Designing a minibinder against an SCP2 sterol-binding domain

The starting design is an 82-residue minibinder of four helices, modelled with its second helix lying against a largely hydrophobic surface of the target, an SCP2 sterol-binding domain-containing protein from Deinococci.

Target sequence: MTAKELLLRMPEALDATAAGATSAVVQYEISEPVHHVLAGGELQALEGRASEPDLTVTIADTDLVELFHGRLNPMTAFMSGRLKVGGDIALAQRLVGFFDQEAMTSWAPEAEAAEASA

Starting design: MEEEMEKFFEILEKAIKKGDEEEAESFSAAVLIGLIFNPNYAESFYEFLKRKARESGGALRKFLEQLIEILENFLKKLRKKN

Folding the sequences together gives this model.
Amino acid sequence: MTAKELLLRMPEALDATAAGATSAVVQYEISEPVHHVLAGGELQALEGRASEPDLTVTIADTDLVELFHGRLNPMTAFMSGRLKVGGDIALAQRLVGFFDQEAMTSWAPEAEAAEASA
Amino acid sequence: MEEEMEKFFEILEKAIKKGDEEEAESFSAAVLIGLIFNPNYAESFYEFLKRKARESGGALRKFLEQLIEILENFLKKLRKKN
Repeated sequence: MTAKELLLRMPEALDATAAGATSAVVQYEISEPVHHVLAGGELQALEGRASEPDLTVTIADTDLVELFHGRLNPMTAFMSGRLKVGGDIALAQRLVGFFDQEAMTSWAPEAEAAEASA
Repeated sequence: MEEEMEKFFEILEKAIKKGDEEEAESFSAAVLIGLIFNPNYAESFYEFLKRKARESGGALRKFLEQLIEILENFLKKLRKKN
């Protein structure tokens, strides 16, 4: 799954109850930009840049794919400057709870298995 | 991973010590957004932050307790579905 395909699929994982009445536009600066529009308990994933994003997430395609497959942890991504987040920080803190992790993890079963090996 | 968490903590501590809570929030926001895509780290991070909060006081402890609450809610949802 490419970085773009992942971001375009994320509406399937929205937890509408957790999102509630939140309105937000999140810009993902990958090689072919994608943005999310959250409103009314629904999430749309759109190609291109938003005109007025509330939050901007900047990451290379390969780094997002590595993160998603469990080969790059979020701490390393931040500390090495590979993941950057700017804009409405309070929104970023809330957004973390808006996605169904069981659904998203099911899209990359290798990440789960790799971490389980000791 | 523990070494990276210690370095991350040093960065947060430095920001809070300077009175720059907004900078500390920005740093932690990046890590939190990363957890959407890779939650495997979340439990280790949560346990680490709890340990650091017990060893901290003042503004730093207060900031860590806010992060801990966010992670607690995140982990609660993660485990309830599983």

On the binder's second helix, I33 meets the target's V57, V85, A92 and L95, while I36 and F37 settle among other nonpolar side chains. The first and third helices cover the stretch around target M75, and the fourth runs past target Q93, V96 and Q101.

All structures and effects described here are computed predictions, not measurements. Each variant makes replacements in the working design, meaning the best binder so far.

Q: What happens with I11T+F45T, a threonine in each of the first and third helices?

A: Predicted affinity decreases, and the starting design stays. Binder position 11 still touches target M79, and position 45 target M75, but binder F8 and V31 lose target F78. Small, polar threonines are plausibly poorer partners for methionine, though neither replacement is tested alone.

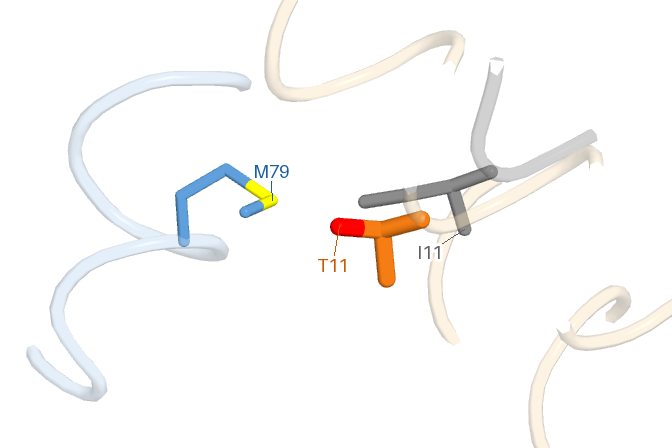
I11T beside target M79, with the old side chain gray, the new one orange and the target's residues blue. In every panel, a dashed line is a polar contact in that particular model; the text follows the consensus of the predictions, so the two can differ.

Q: How does F27L+L32M, both in the second helix, fare?

A: The calculation disfavors it, so it is dropped. Binder L27 keeps the phenylalanine's contact with target F78, while M32 holds target Q93 but gives up V96. Binder F8 also slips off target F78 and M79. These nonpolar losses may outweigh gains such as a hydrogen bond from binder S28 to target Q93.

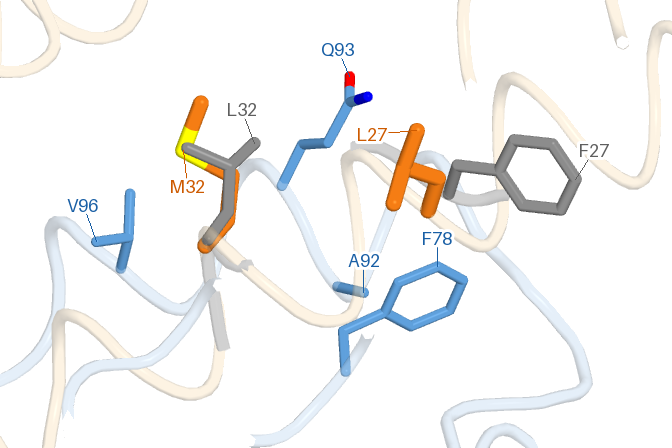
F27L and L32M with target F78, A92, Q93 and V96.

Q: What about P39N+F74W, in the third and fourth helices?

A: This pair is disfavored and left behind. Binder W74 retains target V96 and Q101 and adds a hydrogen bond to the V96 backbone. However, N39 only grazes target Q101, where the proline rested. Losing a rigid residue at the start of a helix may cost more than the new bond returns.

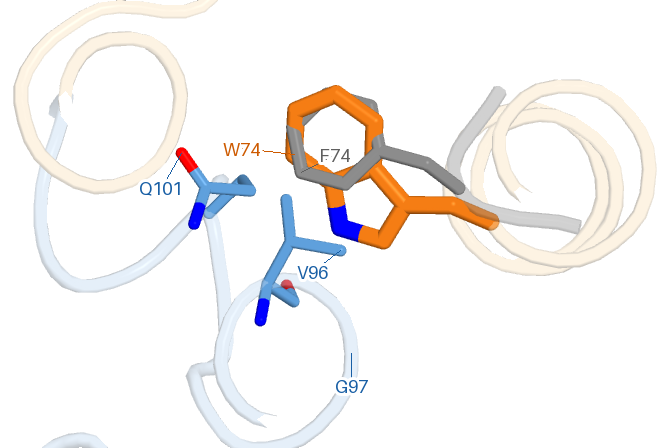
F74W near target V96, G97 and Q101.

Q: Suppose the second helix loses one ring and gains another, with F27G+L35F?

A: Predicted affinity increases, and this becomes the working design. Binder G27 all but leaves target F78, while F35 takes over the leucine's contact with target P74, which binder V31 now reaches too. Binder S26 gains a hydrogen bond to the backbone of target V85. Aromatic rings stack well on proline, and less bulk at 27 may let the helix settle, but the credit cannot be divided.

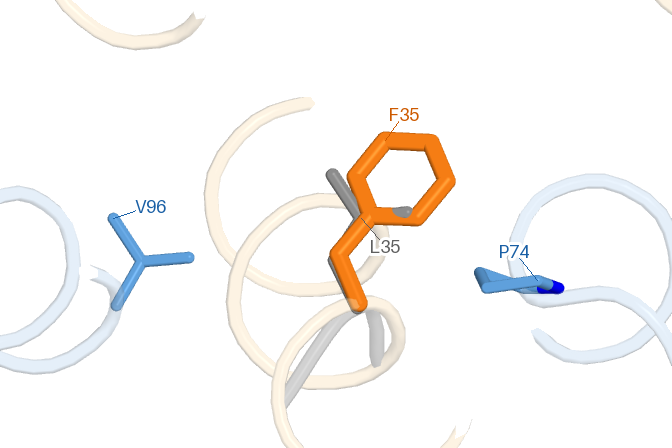
L35F with target P74 and V96.

Q: What follows from N38A+F45L, in the loop after the second helix and in the third helix?

A: The calculation favors the pair, and both join the working design. Binder A38 gives up the asparagine's hydrogen bonds to the backbone of target L67 and L72, and lies against L67 and P74. Binder L45 stays on target M75, and binder Y41 gains a hydrogen bond to the backbone of target G70. A small nonpolar residue may suit the loop, while leucine, unlike the earlier threonine, keeps position 45 hydrophobic.

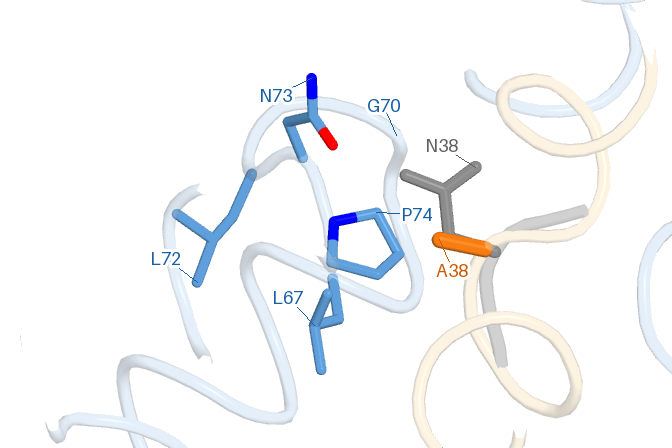
N38A among target L67, G70, L72, N73 and P74.

Q: How does E4L+S26I, which makes two polar positions hydrophobic, compare?

A: Predicted affinity is about the same, so the working design stands. Binder L4 adds target N73 and M75 to the glutamate's contact with M79, and I26 rests on target I89, which serine only brushed. The added contact brings no evident benefit.

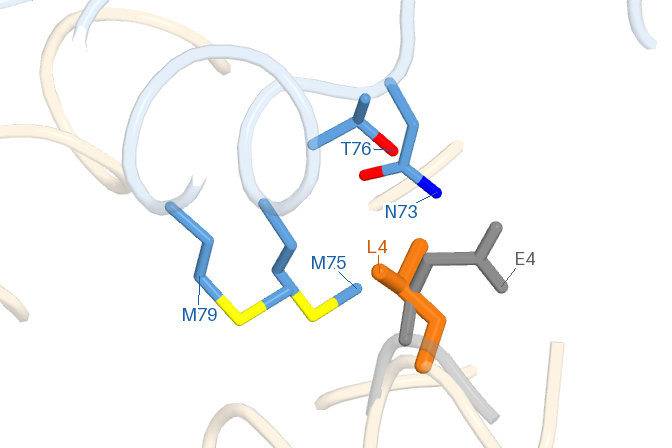
E4L with target N73, M75, T76 and M79.

Q: What does A30M+A38P do to the second helix and its following loop?

A: Predicted affinity decreases sharply, and both alanines stay. Binder M30 touches target F78 and V85 as alanine did, but P38 abandons target L67 and P74 for T105. Binder F37 trades target L6 and L7 for L67 and F68, and binder I33 loses target V57. A constrained loop, extra bulk at 30, or both may displace the helix.

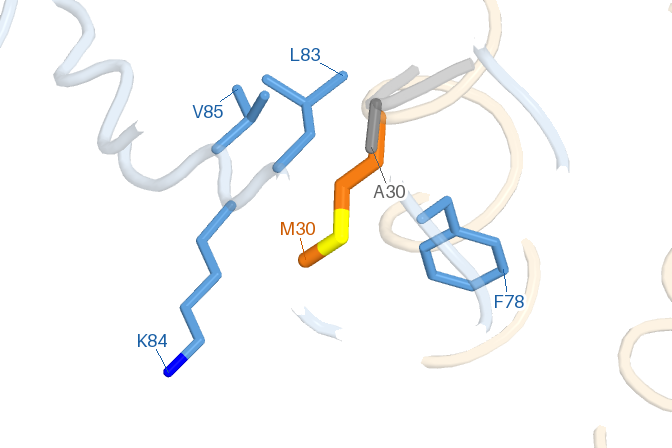
A30M beside target F78, L83, K84 and V85.

Q: And S28A+E69S, in the second and fourth helices?

A: The calculation shows no real preference, and neither is kept. Binder S28 only skimmed target Q93, and alanine has no stable partner. Position 69 has none before or after, which probably explains the indifference.

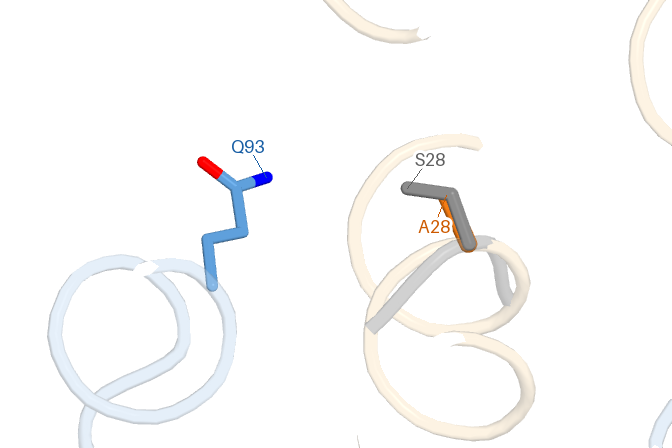
S28A near target Q93.

Q: Where does E23T+L67F, in the same two helices, leave the design?

A: Predicted affinity hardly moves, and the working design is unchanged. Neither position engages the target steadily with either side chain. Elsewhere, binder F8 picks up target M79 while binder V31 loses target F78.

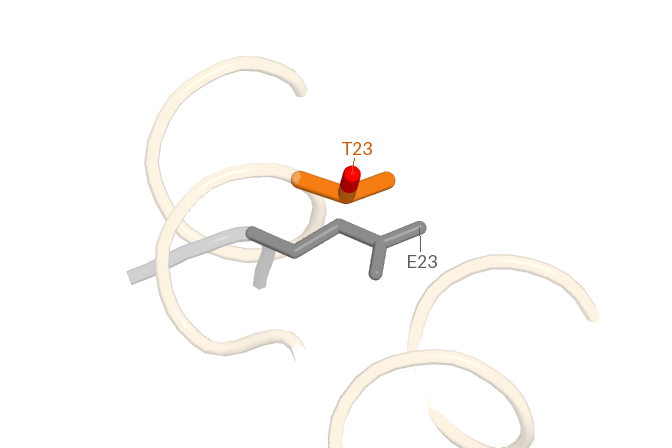
E23T, with no target residue close enough to be drawn.

Q: What comes of F37Y+N40M, on either side of the loop?

A: The variant is neither favored nor disfavored, and is not adopted. Binder Y37 keeps target L6, L7, M10, L64 and M104, exchanging Y28 for L67. Binder M40 reaches target G70, whereas asparagine had no regular partner. The hydrophobic pocket around position 37 seems to tolerate an added hydroxyl.

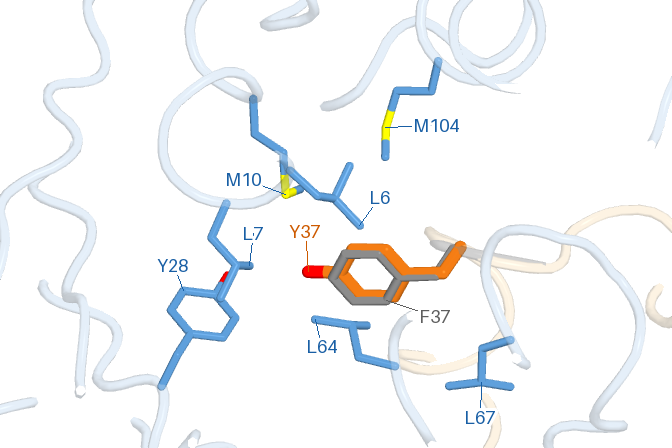
F37Y among target L6, L7, M10, Y28, L64, L67 and M104.

Q: What if two aromatic residues are exchanged for others, with F37W+Y41F?

A: Predicted affinity holds roughly level, so F37 and Y41 remain. Binder W37 occupies much the same pocket, adding target L67 and F68 but losing M104. Binder F41 still covers target G70, L72, N73 and P74, without the hydrogen bond to G70. This suggests that having a ring matters more than which ring, although opposing effects could cancel.

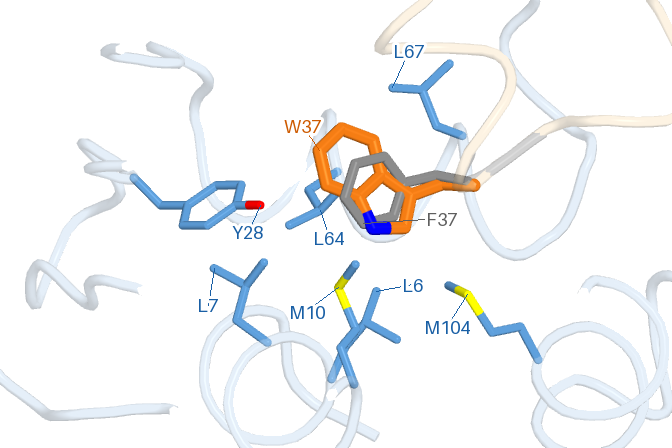
F37W surrounded by target L6, L7, M10, Y28, L64, L67 and M104.

Q: How does the second helix respond to G27Y+A29G?

A: The calculation strongly disfavors this variant, and it is discarded. Binder Y27 regains target F78, but G29 scarcely reaches target I89, where alanine sat. Binder F8 loses target F78 and binder V31 loses target P74. The ring may crowd its neighbors, while glycine at 29 removes a useful methyl group and may loosen the helix.

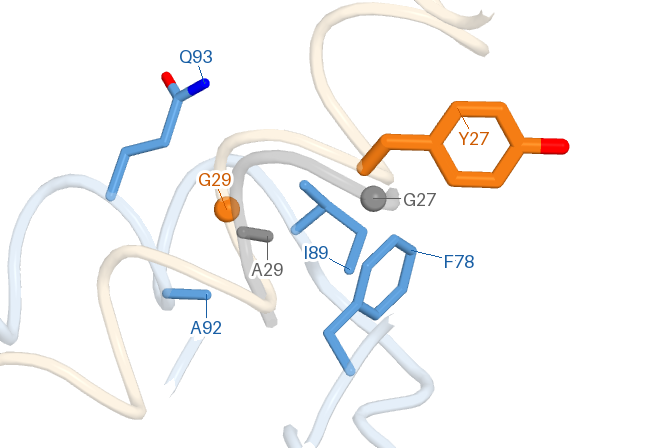
G27Y and A29G with target F78, I89, A92 and Q93.

Q: What is the effect of G34F+L78T, in the second and fourth helices?

A: There is a large decrease in predicted affinity, so neither is carried forward. Binder G34 made only glancing contact with target P74 and L83, whereas F34 reaches V57, I59, L67 and L83. Meanwhile binder I33 loses target V57 and V85, as though the ring were pushing it aside. Binder T78 keeps the leucine's contact with target Q101, making position 34 the likelier cause.

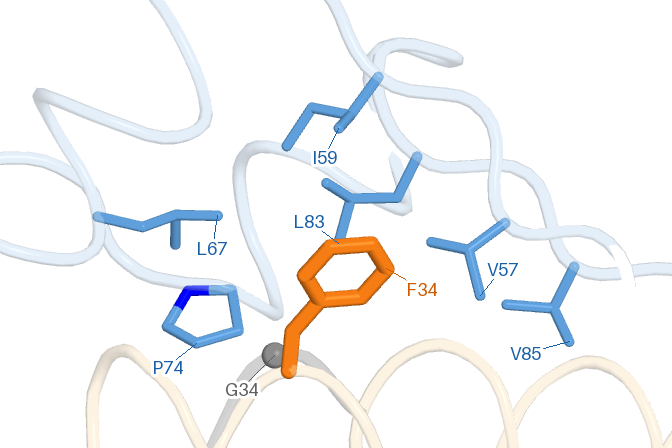
G34F among target V57, I59, L67, P74, L83 and V85.

Q: What about E4L+K81S, near the two ends of the chain?

A: Predicted affinity is essentially unchanged, and the working design stays. Binder L4 again spreads from target M79 to N73 and M75, while S81 forfeits the lysine's salt bridge with target D100. Either both changes matter little or they offset each other.

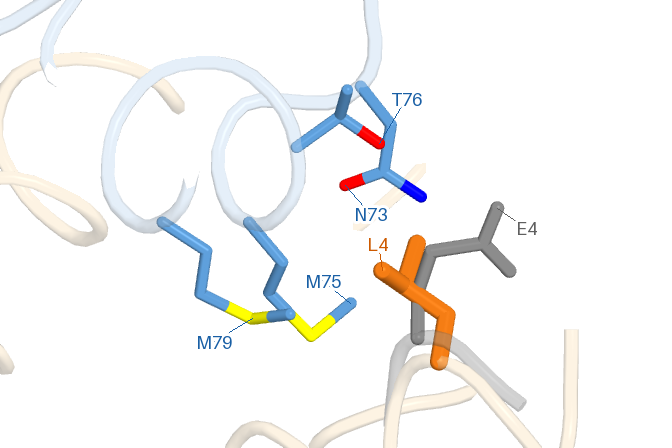
E4L beside target N73, M75, T76 and M79.

Q: How does E25K+I36F, a charge reversal and a new ring in the second helix, turn out?

A: It is heavily disfavored by the calculation and set aside. Binder position 25 hardly touches target I89 with either charge. Binder F36 keeps target V96, F99 and M104 and the backbone hydrogen bond to Q101, but swaps L95 for M10. Binder I33 also loses target L95, and binder P39 loses target Q101. The ring may be too bulky for a site that fits isoleucine.

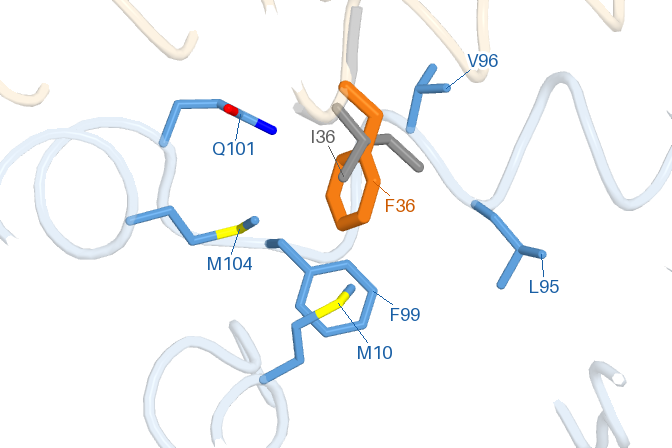
I36F with target M10, L95, V96, F99, Q101 and M104.

Q: Suppose bulk moves from the first helix to the second, with F8A+A29W?

A: Predicted affinity decreases steeply, and the variant is dropped. Binder A8 keeps target M75 but no longer reaches F78. Binder W29 extends beyond target I89 to V85, A92 and Q93, yet binder L32 loses target Q93 and binder I33 loses target L95. Tryptophan may wedge the helix out of place, and the missing ring at 8 may add to the cost.

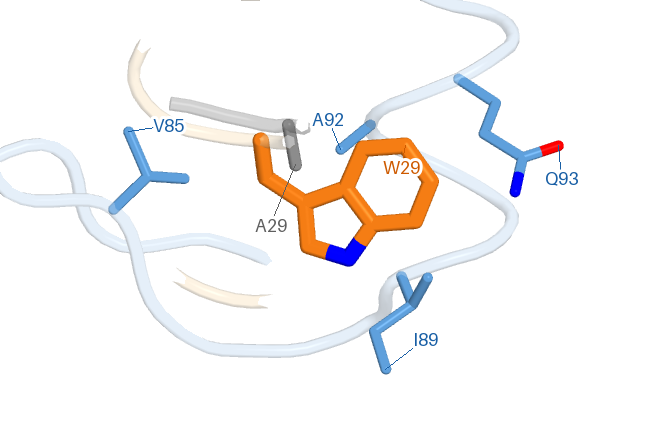
A29W against target V85, I89, A92 and Q93.

Q: What results from E4R+G34K, which adds positive charge to the first two helices?

A: The calculation disfavors it by a wide margin, and it is not kept. The binder cannot be placed reliably, so there are no new contacts to compare with those of binder E4 on target M79 or binder G34 near target P74 and L83. Since position 4 tolerates leucine, a long, charged lysine in the tight nonpolar space at 34 is the more plausible cause, though arginine may contribute.

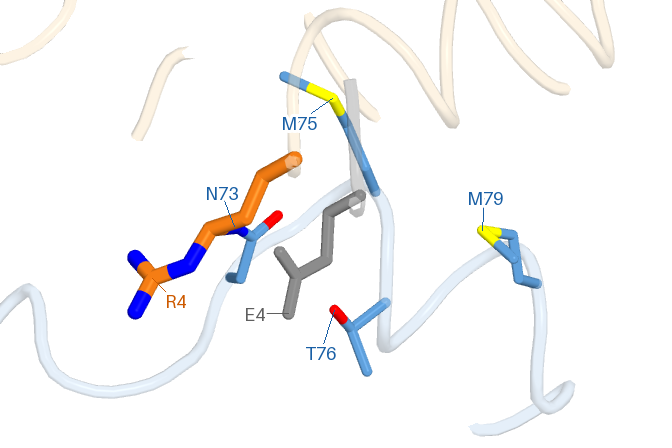
E4R with target N73, M75, T76 and M79.

The best design overall carries F27G+L35F+N38A+F45L. Its modelled interface is confident, and the calculation strongly favors it over the start.

Final design: MEEEMEKFFEILEKAIKKGDEEEAESGSAAVLIGFIFAPNYAESLYEFLKRKARESGGALRKFLEQLIEILENFLKKLRKKN

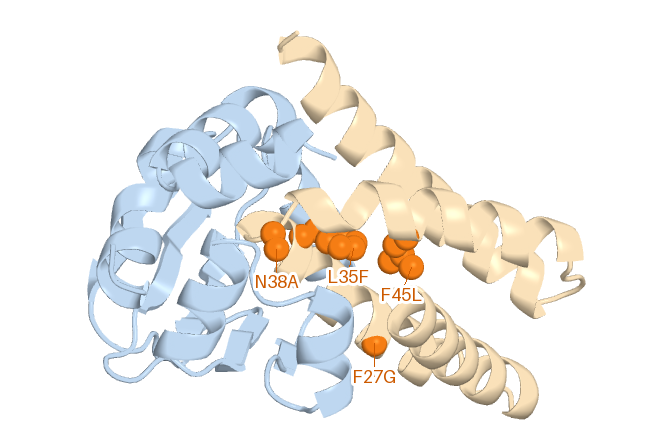
The whole final complex, with the target pale blue, the binder pale orange and the side chains that differ from the start as orange spheres.

For this target, the predictions favor a closely fitted, hydrophobic second helix. Binder I33 and I36 supply branched aliphatic side chains to the surface formed by target V57, V85, L95, V96 and F99. Binder position 37 puts a ring against target L6, L7, M10 and L64, with phenylalanine, tyrosine and tryptophan faring similarly. Around this core, the favored design sets the rings of F35 and Y41 on target P74, and nonpolar F8, I11 and L45 on the patch of target M75, F78 and M79. Its fourth helix adds F74 against target V96 and Q101, and a salt bridge from K77 to target D15.

The predictions also favor small binder residues between these anchors: glycine at 27 and 34, and alanine at 29, 30 and 38. Because replacements come in pairs, each single-position preference is an inference. With that caution, the calculation argues against bulk at those small positions, glycine at 29, charge at 34, proline at 38, a ring at 36 and threonines facing the target's methionines. New contacts are not expected to help when they unseat the binder's I33 or F37.